The surface this binder covers is a patch of helices and an adjoining loop, with exposed aliphatic and aromatic side chains beside an acidic edge. It belongs to a hydrogenase maturation protease from Chromatiaceae.

Here is the target: MNIGQATVESAQQQQEQQTEARPLRALVIGYGSPIRGDDALGPLVADRLQEHFGKQPQLSAQPRAQTETPTGAVEVQARHILTAELVDDLARTERVIFVDAAIDTPPGQVRRRRLSPDRTALSTMAHFHDPRELLAWCEALYQRAPEAWLVSGGGAEWGYACYALSETAQQALEPMIAEVMSLIDPT

And here is our starting point, a helical minibinder of 65 residues: SLVRKLQTFFLIFGMENGFTPEEIIQIVRNFEKELEKENAKTPESQIKVYEKIKAQALAEKAAQQ

Predicted complex (target, then binder):
């Protein structure tokens, strides 16, 4: 009798289906060029958050299976650019937090704003500068989109081949991390 | 999964070949329907359906011109 084998296969299928059926509770995407000075704020926030979650034993033990019971799964990505394959990641996510550096945010300051899918932003360009475009594609292809936020830090230096944050942008880093953390776990 | 990745590839393909957003969405839906019709469960069969739908979309685009 193959009851033991069939049970293992059913449990594995249920676990895989449960994982795919359960949304990722939070997805953090820090994006920007690491060689254009303060444009690196987004990826650096993401790198720091990956360190933070790695230091929390419950979050770091087994990524998706162990974080699902009390708060759900959290994933952090650092990227240079936003690309179309992210639409699949968005489709499995309840809340997405985009993190970047913005020219129109005063240097050293941090702003956060809620994003909505913008159907007028749908385009056929190969990569995206506006996360609302990704959200619009997610909604169009999968008929849903995550609750979305943007956390921006004001940069002061944007020169090519600049691998370090300006002192001004460094002042935004910890406040940006704090804003993202509050969006992951609102109190 | 490979199917979800192929759906995203249709987005990229449509962007590169001058399809409108509405056309791209319809191509993805046609792909889903064809996968079901052919019961394509292996990676090899799913890629064949992808190539078939891609070729059909290009032919339809050319006929509009």
């Amino acid at each position: 009798m193959n009851i033991g084998q069939a049970t293992v296969e059913s449990a594995q299928q249920q676990q895989e289906q449960q994982t795919e059926a359960r949304p990722l509770r939070a997805l953090v995407i820090g994006y920007g060029s690491p060689i254009r000075g303060d444009d690196a704020l987004g990826p650096l926030v993401a790198d720091r958050l990956q360190e933070h979650f790695g230091k929390q034993p419950q979050l770091s033990a087994q990524p998706r299976a162990q974080t699902e019971t009390p708060t759900g799964a959290v994933e952090v990505q650092a990227r240079h650019i936003l690309t179309a394959e992210l639409v699949d990641d968005l489709a499995r996510t309840e809340r997405v937090i985009f993190v970047d550096a913005a020219i129109d945010t005063p240097p050293g300051q941090v702003r956060r704003r809620r994003l909505s899918p913008d159907r007028t932003a749908l385009s056929t360009m190969a990569h995206f500068h506006d996360p609302r475009e990704l959200l619009a594609w997610c909604e169009a292809l999968y008929q849903r989109a995550p609750e979305a936020w943007l956390v921006s830090g004001g940069g002061a230096e944007w020169g090519y081949a600049c691998y370090a944050l300006s002192e001004t942008a460094q002042q935004a880093l910890e406040p940006m991390i704090a804003e993202v953390m509050s969006l992951i776990d609102p109190t | 999964s490979l199917v979800r990745k192929l759906q995203t590839f249709f987005l990229i393909f449509g962007m590169e070949n001058g399809f409108t957003p509405e056309e791209i969405i319809q191509i993805v839906r046609n792909f889903e329907k064809e996968l079901e019709k052919e019961n394509a469960k292996t990676p090899e069969s799913q890629i064949k359906v992808y190539e078939k739908i891609k070729a059909q979309a290009l032919a339809e685009k050319a006929a509009q011109q």

Every structure here is predicted, and every verdict on binding is computed from those structures rather than measured. Each round edits the best design so far, which we call the parent.

We begin with T8N, in the binder's first helix, where threonine rests against the target's E85. According to the prediction, the variant binds worse than the parent. It has no reliable placement on the target, so contacts cannot tell us why.

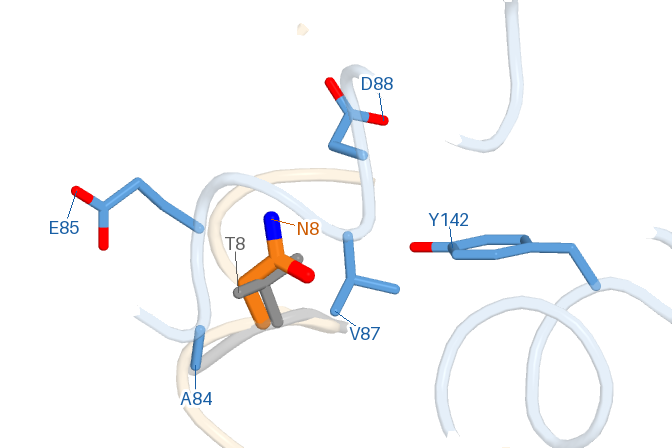
T8N near target A84, E85 and D88, with the old side chain gray, the new one orange and target residues blue. Dashes in these pictures mark polar contacts in a single prediction; only those that persist from model to model count as bonds in the text.

Next comes M15A. This methionine reaches from the first helix to the target's loop at T124, M125, A126 and F128. The binder is now predicted to bind less readily. Alanine is probably too short to fill that space, and we keep methionine.

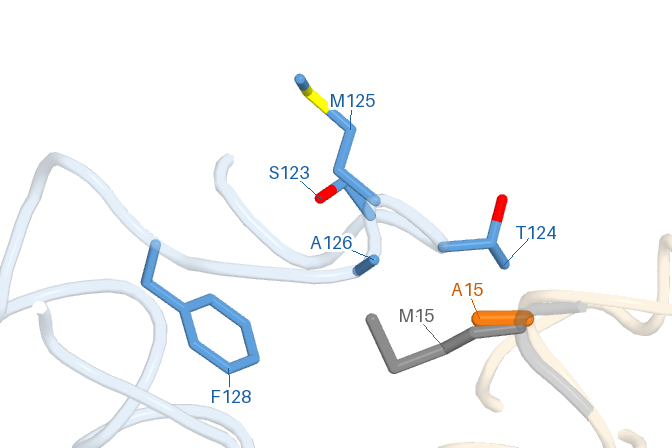
M15A beside target T124, M125, A126 and F128.

Now take R4K, I12L and F19L together. The binder's R4 forms a salt bridge with target D88 and leans on Y142, while its I12 and F19 only graze target A84 and T124, respectively. Incorporating these edits is expected to reduce affinity. Disturbing the arginine's contacts is a plausible cause, but we cannot separate the three.

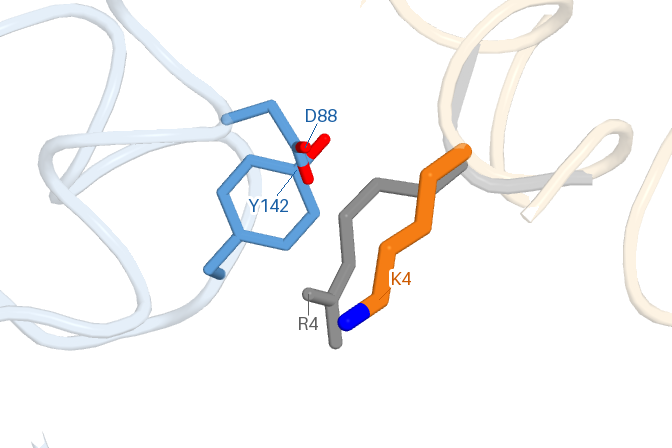
R4K with target D88 and Y142.

Another combination is R4Y, T8I and I25M. It replaces the salt-bridging arginine, the threonine against target E85, and a second-helix isoleucine against target A140. The model has this variant binding worse than the parent. Tyrosine cannot supply a positive charge, though any of the edits could be responsible.

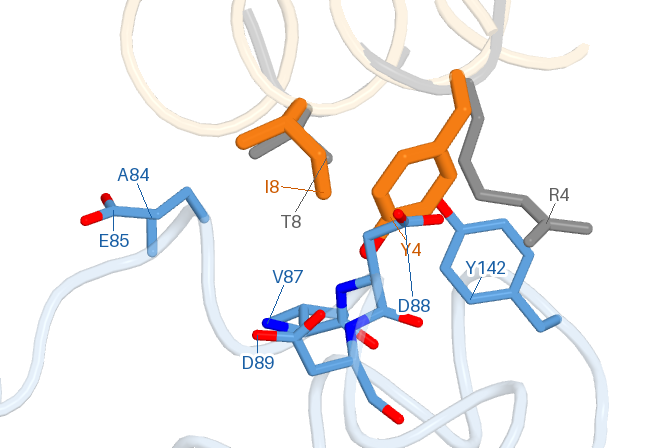
R4Y and T8I near target E85, D88 and Y142.

E32R changes a second-helix glutamate that has no lasting contact with the target. With this edit, the modelled binder binds more readily. The arginine donates a hydrogen bond to the backbone of target L141, something a charged glutamate cannot do. That likely explains the gain, and E32R joins the parent.

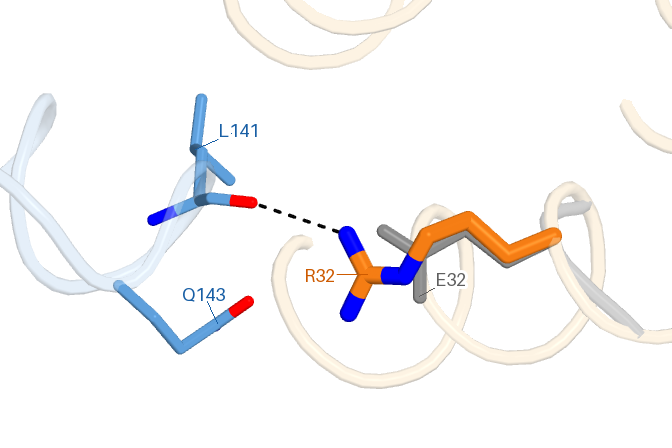
E32R near target L141 and Q143.

On that parent we try R4E, L11F and Y50H. Binder R4 pairs with target D88; L11 nestles among the target's A84, V87, W137 and L141; and Y50, in the binder's third helix, touches target V8. Incorporating the trio sharply reduces predicted affinity. Glutamate may repel D88 and phenylalanine may crowd its site, but neither effect is isolated.

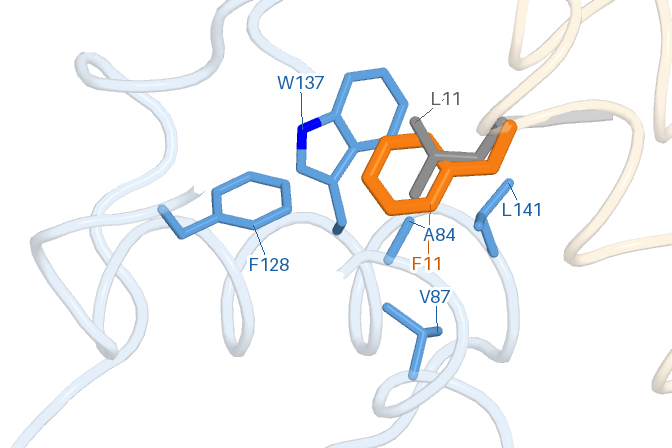
L11F among target A84, V87, W137 and L141.

Y50L changes only that tyrosine lying against target V8. By the prediction, it binds worse than the parent. No dependable pose emerges, but perhaps leucine cannot replace the broad tyrosine ring, either against the target or within the binder.

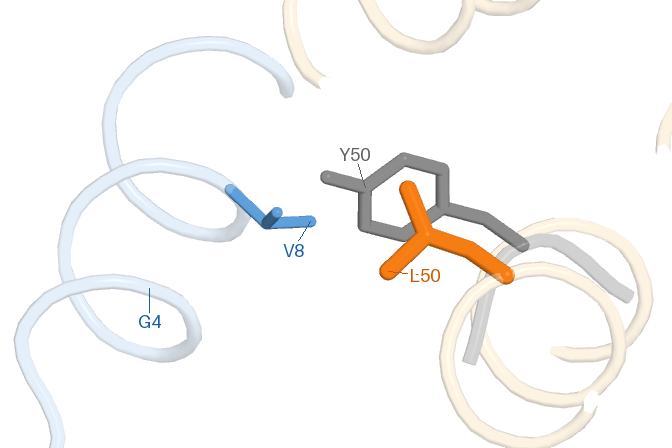
Y50L near target G4 and V8.

I24L alters a second-helix residue resting on target W137. The binder is now expected to bind less readily. The two side chains are equal in size and differ in branching, which suggests that shape matters here.

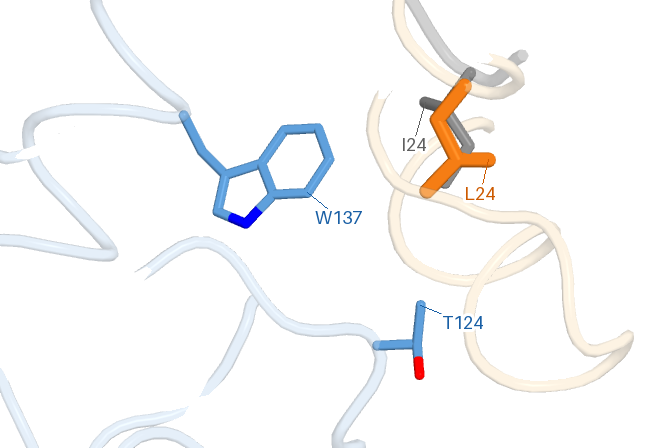
I24L beside target T124 and W137.

Next door, I25W replaces the isoleucine against target A140. Introducing tryptophan causes a large drop in computed affinity. We get no trustworthy pose, but the bulky ring may simply lack room.

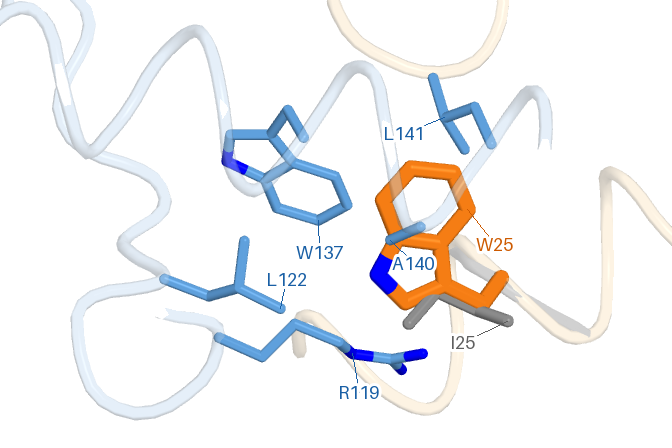
I25W near target R119, W137 and A140.

Now T8N returns, accompanied by F9K and F10L. In this parent, binder T8 touches target D88 and hydrogen-bonds to Y142. Binder F9 lies on the target's T7, V8 and A11, while binder F10 has no regular partner. According to the prediction, this variant binds better, and all three edits carry forward.

The new N8 hydrogen-bonds to the target backbone at A84 and D88, and binder Q7 gains a hydrogen bond to the backbone of target L141. Neither K9 nor L10 holds a contact. Since T8N alone hurt an earlier parent, context seems to matter, and no single edit earns the credit.

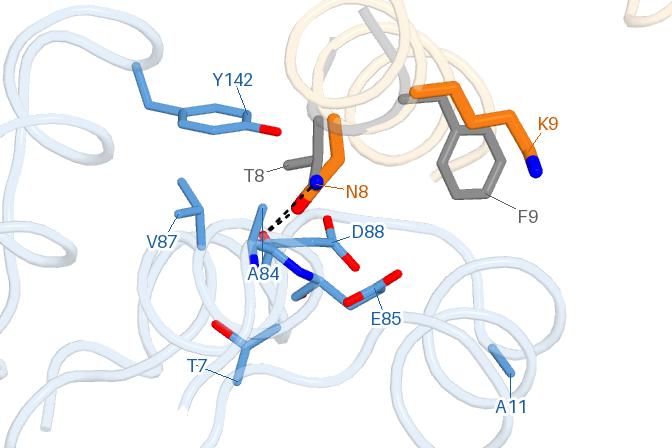
T8N and F9K with target T7, A11, A84, D88 and Y142.

P21V sits at the start of the second helix, where proline meets target L122, T124 and W137. With valine, the binder is predicted to bind more readily. It keeps L122 and W137 and trades T124 for S123, so a compact branched side chain may fit this loop better. Valine stays.

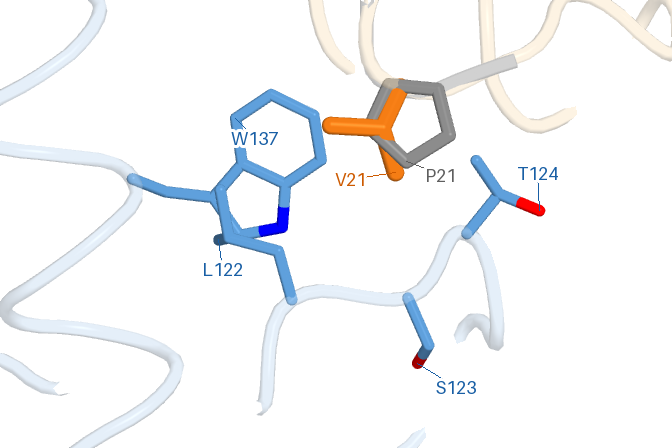
P21V against target L122, S123, T124 and W137.

N8A removes the side chain that bonds to the target backbone at A84 and D88 and touches E85. Incorporating it leaves predicted affinity about the same. Alanine retains only the backbone hydrogen bond with target Y142, and binder Q7 loses its bond to L141. Meanwhile, binder R4, L11 and M15 gain contacts with the target's D88 backbone, A84 and M125, respectively, which may compensate. The parent keeps asparagine.

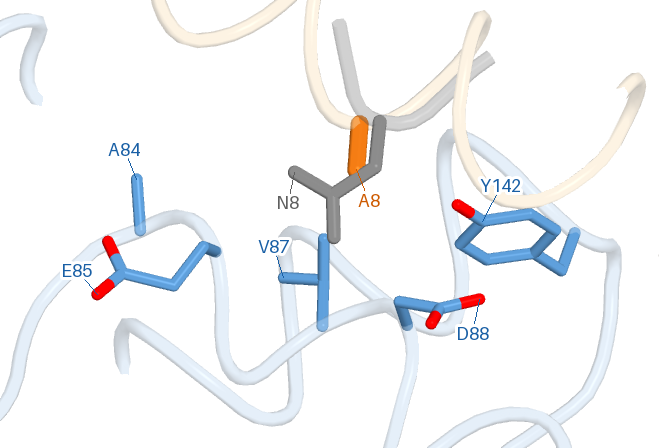
N8A near target A84, E85, D88 and Y142.

Here is R4K alone. The arginine lies along target D88, A91, R92 and Y142, forming its salt bridge with D88 despite the nearby positive charge of R92. The prediction has this variant binding far worse. Lysine preserves the charge, so arginine's reach and flat, hydrogen-bonding tip are probably what count.

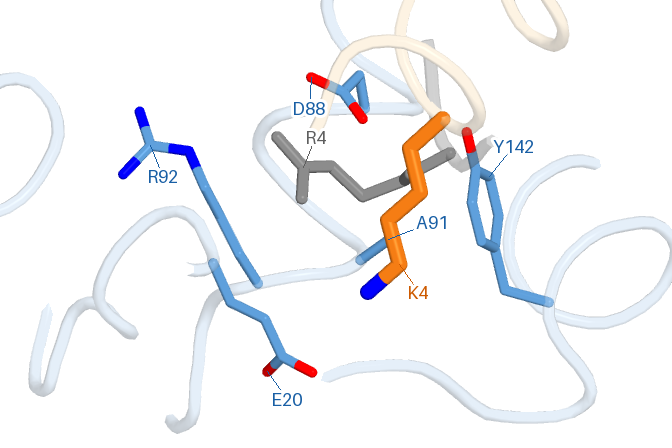
R4K among target D88, A91, R92 and Y142.

V21L lengthens the side chain touching target L122, S123 and W137. The modelled binder now binds much less readily, with no convincing pose. Proline and valine are both more compact, so leucine may overfill the site.

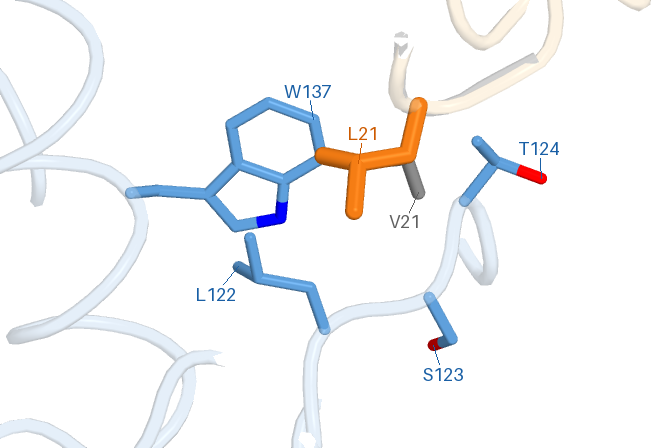
V21L beside target L122, S123 and W137.

I25E puts an acid in place of the isoleucine on target A140. Incorporating it is predicted to reduce affinity greatly. Glutamate does form a salt bridge with target R119, but that apparently cannot repay the loss of nonpolar packing.

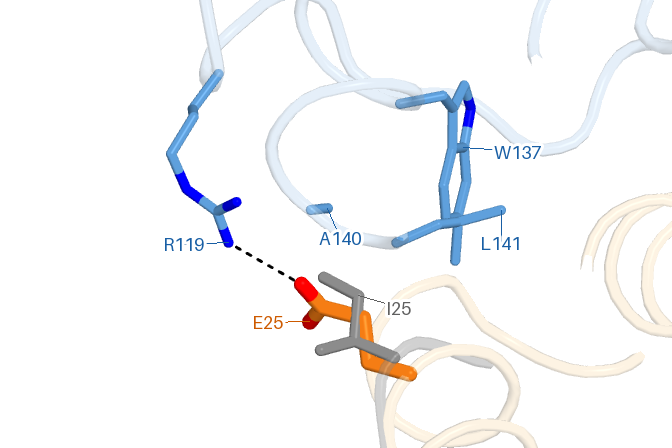
I25E with target R119, A140 and L141.

Q7I changes a first-helix glutamine that hydrogen-bonds to the backbone of target L141 and rests against Y142. According to the prediction, this variant binds far better, and it becomes the parent. Isoleucine keeps the Y142 contact, while the L141 bond disappears, as does binder N8's bond to the D88 backbone. A nonpolar side chain may suit the aromatic ring better and cost less to bury, though the contacts alone do not explain so large a gain.

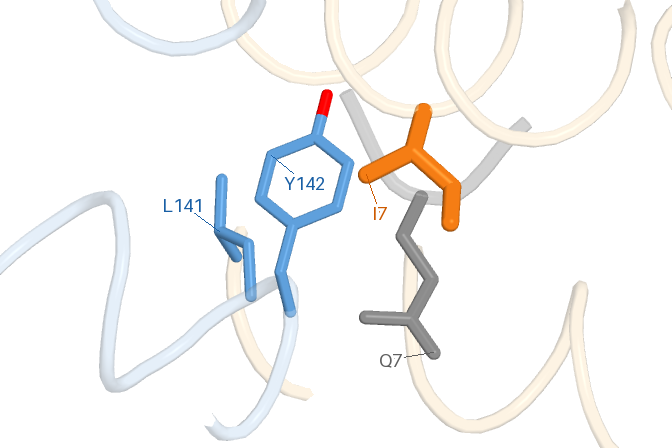
Q7I beside target L141 and Y142.

N8V replaces the asparagine that still bonds to the backbone of target A84 and touches E85 and D88. The binder is expected to bind much as before. Valine lies against target E85, V87, D88 and Y142 and keeps the backbone hydrogen bond with Y142, so packing may offset the lost polar bond. The parent is unchanged.

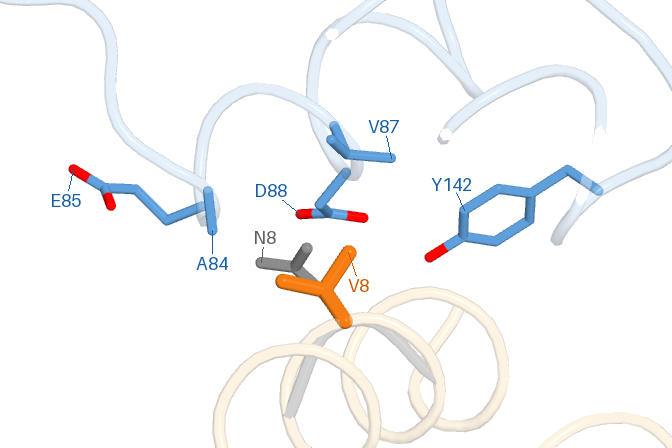
N8V among target E85, V87, D88 and Y142.

The best design therefore carries Q7I, T8N, F9K, F10L, P21V and E32R. Its interface is modelled with confidence, and it is predicted to bind far better than our starting point.

Here is its sequence: SLVRKLINKLLIFGMENGFTVEEIIQIVRNFRKELEKENAKTPESQIKVYEKIKAQALAEKAAQQ

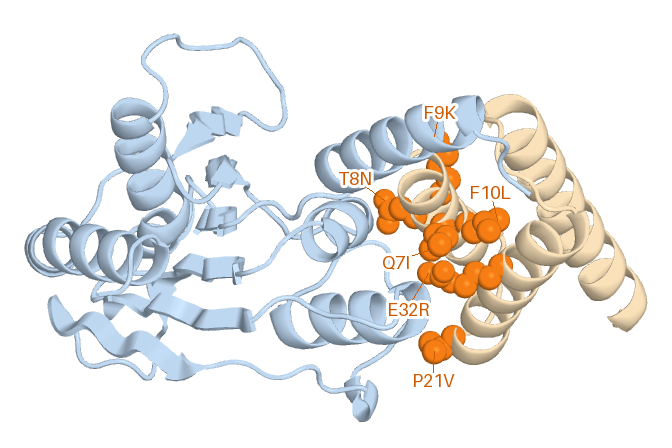
The whole final complex, with the target pale blue, the binder pale orange and side chains that differ from the start as orange spheres.

So what does this target want? The predictions favor a nonpolar binder face flanked by arginines: one at position 4, paired with target D88, and one at 32, reaching the backbone of target L141. On the first helix, they favor isoleucine at 7 against target Y142 and a long methionine at 15 against the loop. On the second, they favor compact valine at 21 and isoleucines at 24 and 25, around target W137 and A140. Binder L11 and V28 complete that face, though neither is tested alone, and position 8 accepts asparagine, alanine or valine in the later parents.

The predictions argue against lysine at 4, alanine at 15, leucine at 21, 24 or 50, and a bulky ring or an acid at 25. On this surface they reward closely fitted side chains, and an extra polar contact is no assurance of a gain.